User: A phenylalanine on a helix of the cysteine-rich protein YhjQ, with a methionine and several glutamates nearby, marks the site for this nanobody.

Target: MAHEQHQQLLKTLHECMEACNHCFDACLEEEDVKMMAECIRLDRECADMCAYLEQAITRNSPFVKELAGVCAAICEACGNECQKHNHVHCQKCAEACFECAMACKAAA

Starting nanobody: QLQLVESGGGLVQAGGSMRLSCAASGTVFLYMVGWHRQAPGKQRELVAKIIYEYPRYDDSVKGRFTISRDNTKNTVYLQMNSLKVEDTAVYYCAARLSAGSDTTYWGQGTQVTVSS

The two are predicted to dock like this:
């Protein structure tokens, strides 16, 4: 059922948005913020994209497949960057991003 | 109980190649698999890891080592090219079964020796 598949994808997008926003805020509290700059930038991109795709899905946008492809790419970039850093918030964000990337690829 | 079995180690000349395998018992999905190594007198260090399809490498091996997985065989590989004497170590496979798991399973290790 397309409705049931949308519900699981929506949950995954929401959790990824939350993880990226949390990581964004936590990175700003780190002692060496410059070292975290790319993580911060990609967290912003990823959280915004996940939120946008969630809205597009709930509105039955004709562009959901294309948007999911972009979302997957952004989630991959964010996950790869966050994985570089040993902070717990970065590692959790990376895992959420990879989960989301897999789900977005399936929807694309 | 999950068991991880490393294989493929041995003696190789510098500049050579070797492929390590980490096979899991049963039909369990390996969410995250890492290859670690421990040289004599040194601490164990992460060499490469893979979460789903997303690999990451230590800078000392980037471009020379490739981690990959074959989900149909429940096996993770470490392809090691352009080997150096400094790569000599016992190599260990480690795995987590899910994002929420606190448990890391370790293999017994396989010796890799690179001779000049």
């Amino acid at each position: 059922m397309a409705h049931e598949q949308h519900q699981q994808l929506l949950k995954t997008l929401h959790e990824c948005m939350e993880a990226c926003n949390h990581c964004f805020d936590a990175c700003l509290e780190e002692e060496d913020v410059k070292m975290m700059a790319e993580c911060i930038r990609l967290d912003r991109e990823c959280a915004d994209m996940c939120a946008y795709l969630e809205q597009a899905i709930t509105r039955n946008s004709p562009f959901v497949k294309e948007l999911a492809g972009v979302c997957a790419a952004i989630c991959e970039a964010c996950g790869n960057e966050c994985q570089k850093h040993n902070h717990v918030h970065c590692q959790k964000c990376a895992e959420a991003c990879f989960e989301c990337a897999m789900a977005c690829k399936a929807a694309a | 109980q999950l068991q991880l079995v490393e294989s493929g180690g041995g003696l190789v000349q510098a500049g050579g190649s070797m492929r390590l395998s980490c096979a899991a018992s049963g039909t369990v999905f390996l969410y995250m698999v890492g290859w670690h190594r421990q040289a004599p007198g040194k601490q164990r260090e992460l060499v490469a890891k893979i979460i789903y399809e997303y690999p990451r490498y230590d800078d000392s091996v980037k471009g020379r080592f490739t981690i990959s997985r074959d989900n149909t065989k429940n096996t993770v590989y470490l392809q090691m090219n352009s080997l150096k004497v400094e790569d000599t170590a016992v190599y260990y496979c480690a795995a987590r079964l899910s994002a929420g798991s606190d448990t890391t399973y370790w293999g017994q290790g396989t010796q890799v020796t690179v001779s000049s």

How do they meet?

Advisor: Structures and outcomes here are all computed predictions, not measurements. With each chain numbered sequentially, rather than by an antibody scheme, the binder's CDR2 loop covers target Phe98 and Met102, while CDR1 and CDR3 reach target Glu95. Each mutant is compared with the parent, the best design so far.

User: Is Ile51→Trp in the binder a favourable change?

Advisor: No, it is predicted to be unfavourable. Ile51 in CDR2 rests against target Phe98, and the mutant has no reliable bound arrangement. The indole may be too bulky there.

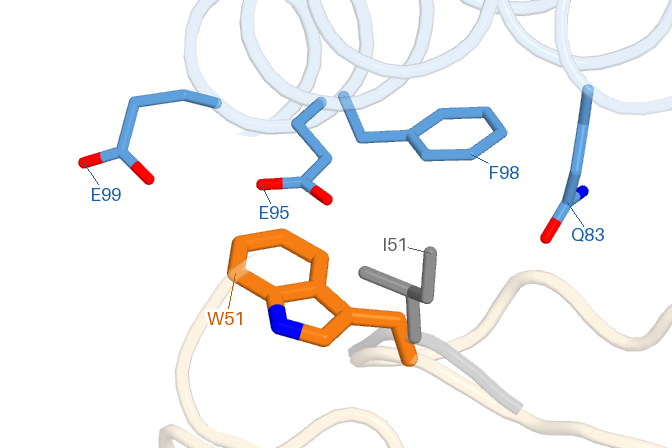
Ile51→Trp laid onto the parent's pose, with the old side chain gray, the new one orange, and target Gln83, Glu95, Phe98 and Glu99 blue. Each close-up shows one of several predicted models, with close polar atoms joined by dashes; a bond that most other predictions lack is treated as absent in the text.

User: Would you keep Glu53→Asp or drop it?

Advisor: Drop it; predicted binding suffers. Glu53 in CDR2 touches target Met102 and forms a salt bridge with target Lys105. The mutant cannot be placed with confidence, perhaps because aspartate keeps the charge but lacks the reach.

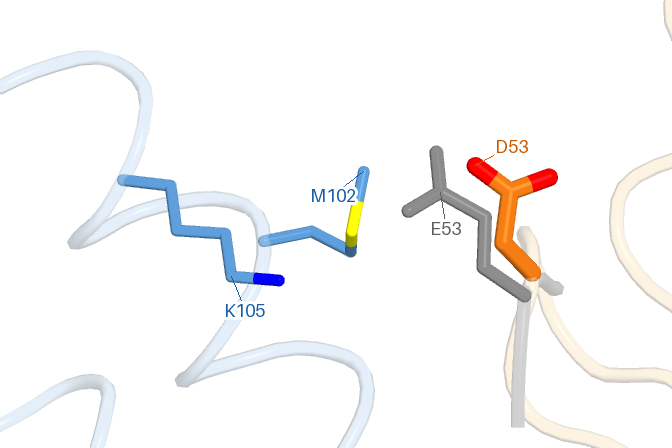
Glu53→Asp beside target Met102 and Lys105.

User: Summarise the binding consequence of Arg96→Lys.

Advisor: Reduced binding is predicted. Arg96 in CDR3 makes a salt bridge with target Glu95. Lysine is also positive, yet the mutant's docking is uncertain, and the contacts do not show why.

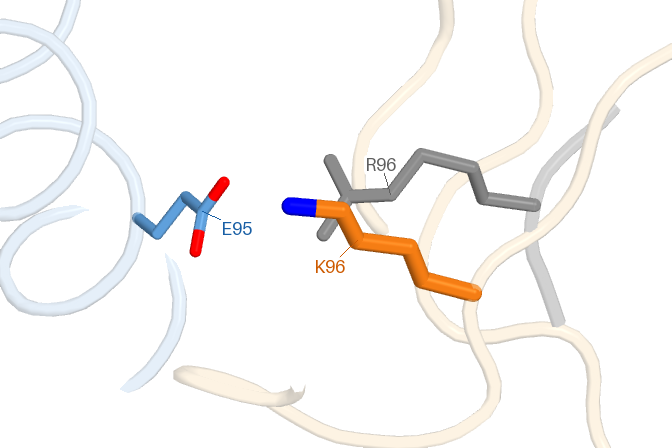
Arg96→Lys beside target Glu95.

User: How does Lys49→Ser affect the favourability of binding?

Advisor: It is expected to go down. Lys49 in CDR2 lies against target Gln83 and hydrogen-bonds to target Gln91. Serine is probably too short for either role, and no dependable complex emerges.

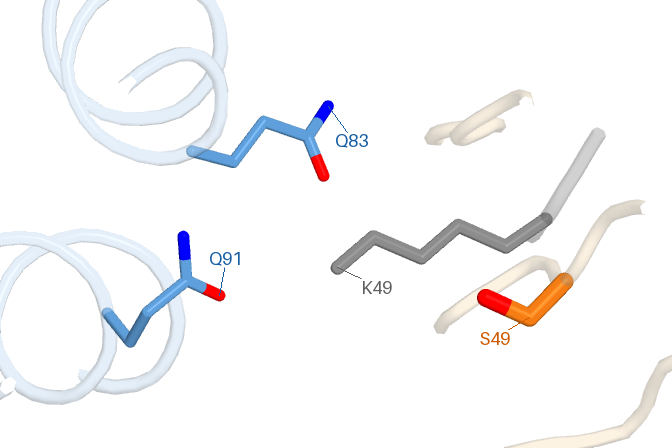
Lys49→Ser with target Gln83 and Gln91.

User: Could you say whether Tyr54→Leu is favourable?

Advisor: It is unfavourable, as modelled. Tyr54 in CDR2 nestles against target Glu76, Phe98 and Met102 and hydrogen-bonds to target Glu76 and Lys105. Leucine has neither ring nor hydroxyl, which may be why the mutant finds no clear placement.

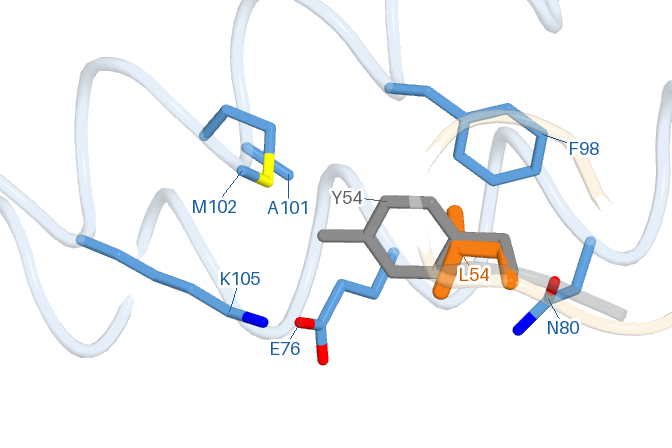
Tyr54→Leu laid onto the parent's pose, near target Glu76, Phe98, Met102 and Lys105.

User: Keep or drop Arg56→Ile?

Advisor: Drop it; computed binding weakens. Arg56 in CDR2 runs along target Gln83 and Lys84, hydrogen-bonding to their backbone. The mutant's position is unresolved; a short, branched side chain may cover this stretch of helix poorly.

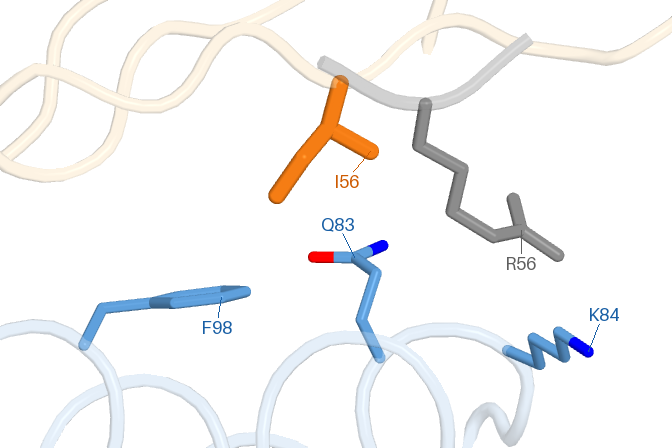
Arg56→Ile with target Gln83, Lys84 and Phe98.

User: What is the consequence of Tyr52→His?

Advisor: Reduced predicted binding. Tyr52 in CDR2 spreads over target Phe98, Glu99 and Met102. Histidine gives no trustworthy pose, and its smaller, more polar ring plausibly suits this largely greasy patch less well.

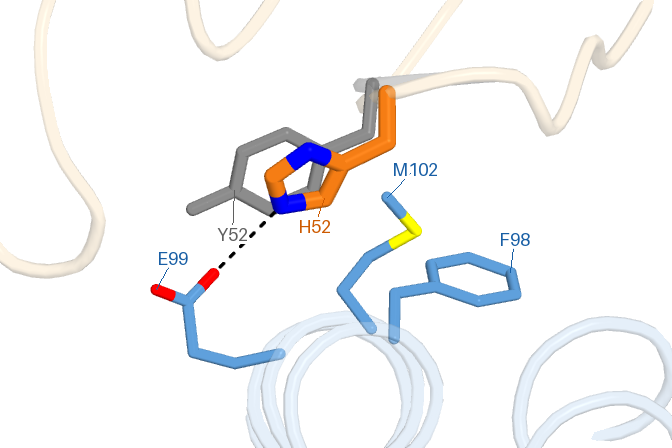
Tyr52→His with target Phe98, Glu99 and Met102.

User: What happens to the favourability of binding with Tyr54→Phe?

Advisor: It goes down in the prediction. The ring remains, but the hydroxyl that bonds to target Glu76 and Lys105 is gone, and the docking becomes doubtful. This suggests that the hydroxyl itself matters.

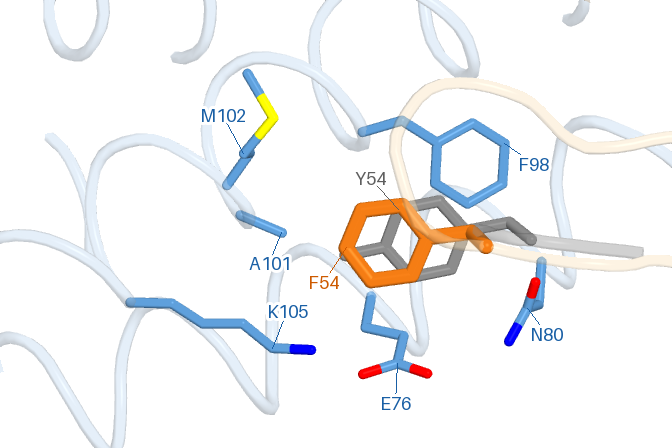
Tyr54→Phe with target Glu76, Phe98 and Lys105.

User: Is Tyr54→Asn a favourable change?

Advisor: No, binding is predicted to worsen. Asparagine can form hydrogen bonds, but probably cannot reach target Glu76 and Lys105 or cover target Phe98 as tyrosine does. No convincing arrangement results.

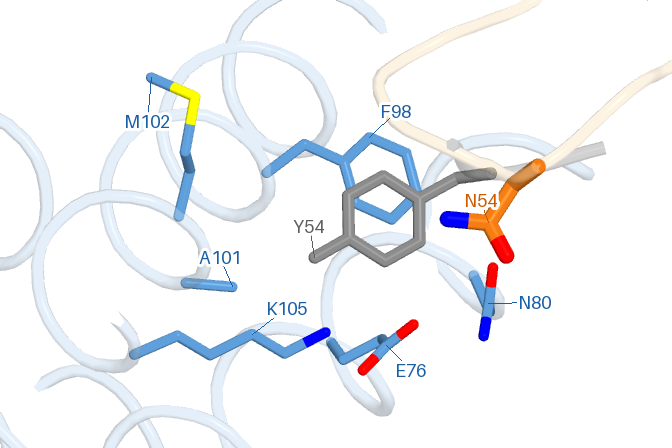
Tyr54→Asn with target Glu76, Phe98 and Lys105.

User: Would you keep Tyr31→Phe?

Advisor: Keep it; predicted binding improves, and this mutant becomes the parent. Tyr31 in CDR1 leans on target Glu95 and hydrogen-bonds to it, whereas phenylalanine keeps only the packing. Possibly that bond does not repay the cost of stripping water from the polar groups, though the contacts alone do not explain the gain.

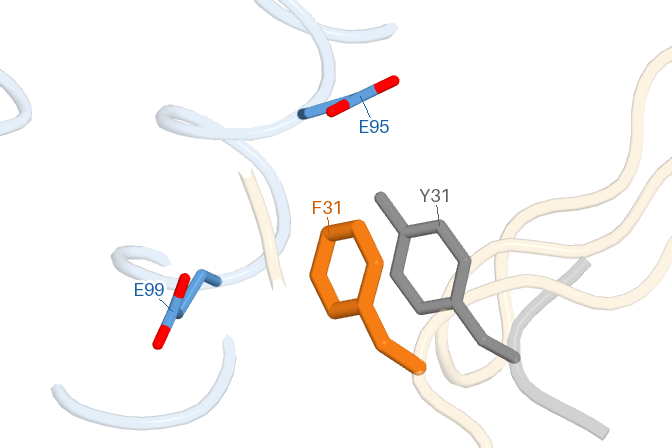
Tyr31→Phe with target Glu95 and Glu99.

User: Sum up the effect of Tyr54→Met.

Advisor: Greatly reduced binding is predicted. In this parent, Tyr54 keeps its earlier contacts and also touches target Ala101. The mutant has no settled pose, and flexible methionine seems a poor substitute for a rigid ring with a polar tip.

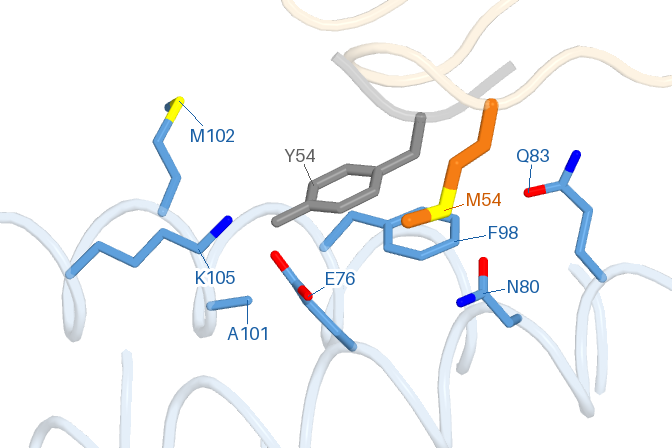
Tyr54→Met with target Glu76, Phe98, Ala101 and Lys105.

User: How is the favourability of binding affected by Arg96→Asn?

Advisor: It is computed to be about unchanged, so the parent stays. The salt bridge to target Glu95 disappears, and asparagine makes no lasting contact with the target. The bridge therefore looks dispensable in this parent, leaving lysine's poorer result in the starting design unexplained.

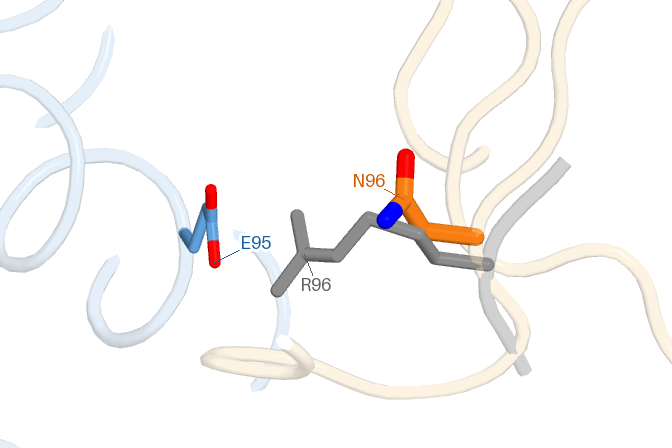
Arg96→Asn beside target Glu95.

User: Is Arg56→Tyr favourable?

Advisor: Yes, it is predicted to be favourable, and it joins Phe31 in the parent. Arg56 by now lies against target Gln83 and Lys84 without its backbone hydrogen bonds, and tyrosine covers the same residues. Target Gln83 gains a hydrogen bond to the backbone of binder Pro55 and loses its contact with binder Lys49. A flat ring may fit this surface better than flexible arginine or branched isoleucine.

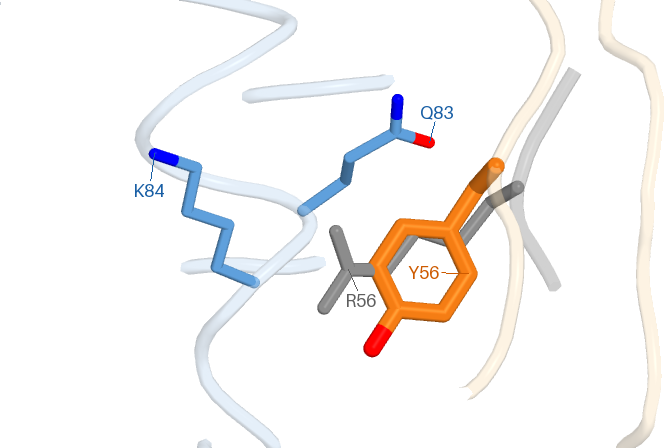
Arg56→Tyr with target Gln83 and Lys84.

User: Would you keep Ala99→Arg or drop it?

Advisor: Keep it; modelled binding improves greatly, making this the new parent. Binder Ala99 in CDR3 only grazes target Glu95 and Glu99. Arginine lies along target Glu95, Ala96 and Glu99 and forms salt bridges with target Glu15 and Glu99. A long, positive side chain reaching into this acidic patch probably explains the gain.

Elsewhere, binder Tyr52 gains a hydrogen bond to target Glu99, and binder Lys49 returns to target Gln83. The backbone hydrogen bonds from binder Pro55 to target Gln83 and from binder Gly100 to target Glu95 are lost.

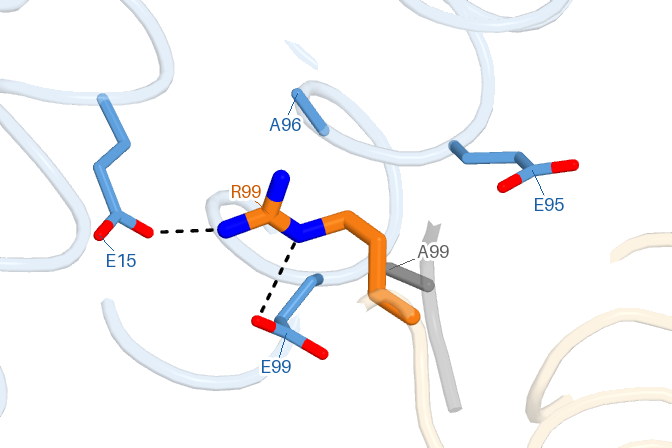
Ala99→Arg with target Glu15, Glu95, Ala96 and Glu99.

User: Summarise what Arg99→His does to binding.

Advisor: Sharply reduced binding is expected, so arginine stays. Histidine still touches target Glu95, Ala96 and Glu99, but the salt bridges vanish. Target Gln83 again trades binder Lys49 for the backbone of binder Pro55. Since histidine is shorter and mostly neutral, charge and reach appear to matter more here than packing alone.

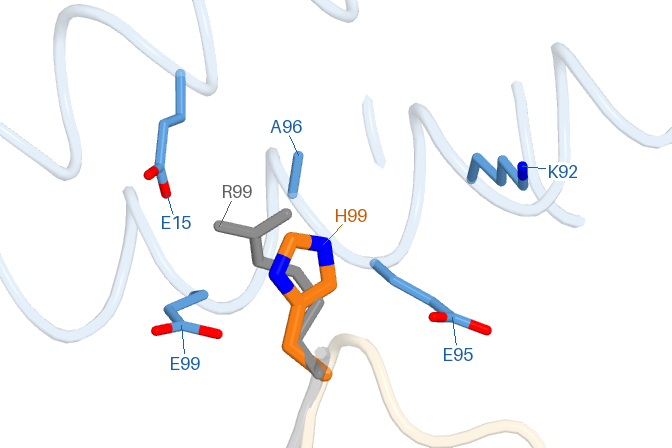
Arg99→His with target Glu15, Glu95, Ala96 and Glu99.

User: Which way does Tyr54→His move the favourability of binding?

Advisor: It falls steeply in the prediction. Histidine stays against target Glu76 and Phe98, but loses target Met102 and the hydrogen bonds to target Glu76 and Lys105. Binder Glu53 also slips off target Met102, and binder Lys49 off target Gln83. The smaller ring apparently cannot span the site.

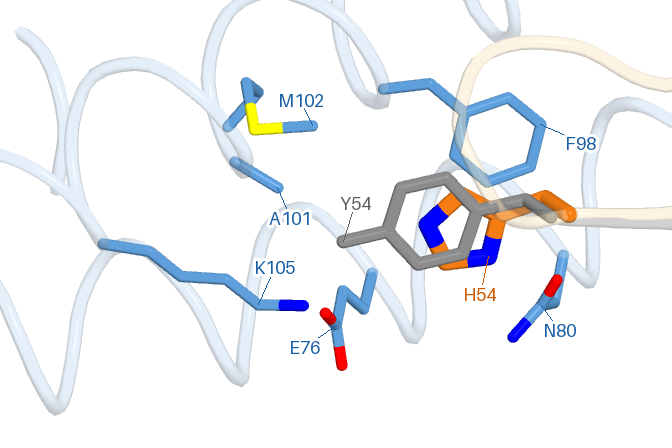
Tyr54→His with target Glu76, Phe98, Met102 and Lys105.

User: Which design is best overall?

Advisor: Tyr31→Phe/Arg56→Tyr/Ala99→Arg, which has a confidently modelled interface and is predicted to bind far better than the start.

Its sequence: QLQLVESGGGLVQAGGSMRLSCAASGTVFLFMVGWHRQAPGKQRELVAKIIYEYPYYDDSVKGRFTISRDNTKNTVYLQMNSLKVEDTAVYYCAARLSRGSDTTYWGQGTQVTVSS

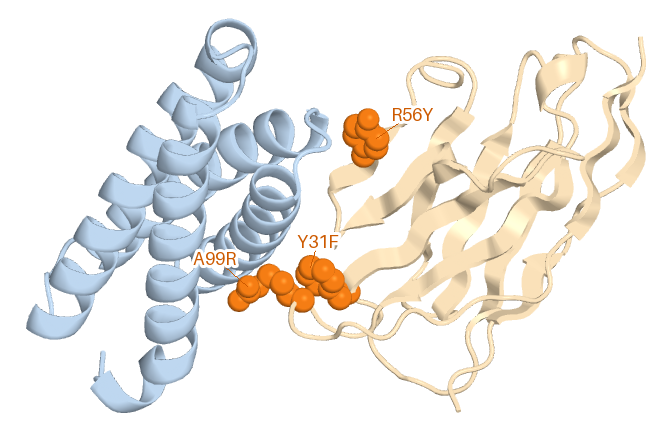
The whole complex, with the target pale blue, the binder pale orange and the side chains of Tyr31→Phe/Arg56→Tyr/Ala99→Arg as orange spheres.

User: What does this target want from a binder?

Advisor: The predictions favour hydrophobic cover for target Phe98 and Met102, supplied by binder Ile51, Tyr52 and Tyr54. Position 54 seems to need both ring and hydroxyl, since leucine, phenylalanine, asparagine, methionine and histidine all fare worse.

Around that core, they favour long, charged binder side chains: Arg99 for target Glu15 and Glu99, Glu53 for target Lys105, and Lys49 for target Gln83 and Gln91. They also prefer binder Phe31 against target Glu95 and binder Tyr56 against target Gln83. Binder position 96 accepts asparagine about as well as arginine, though lysine fares worse in the starting design.

They argue against shortening the binder's side chains at 49, 53 or 99, and against tryptophan at 51, histidine at 52 or isoleucine at 56.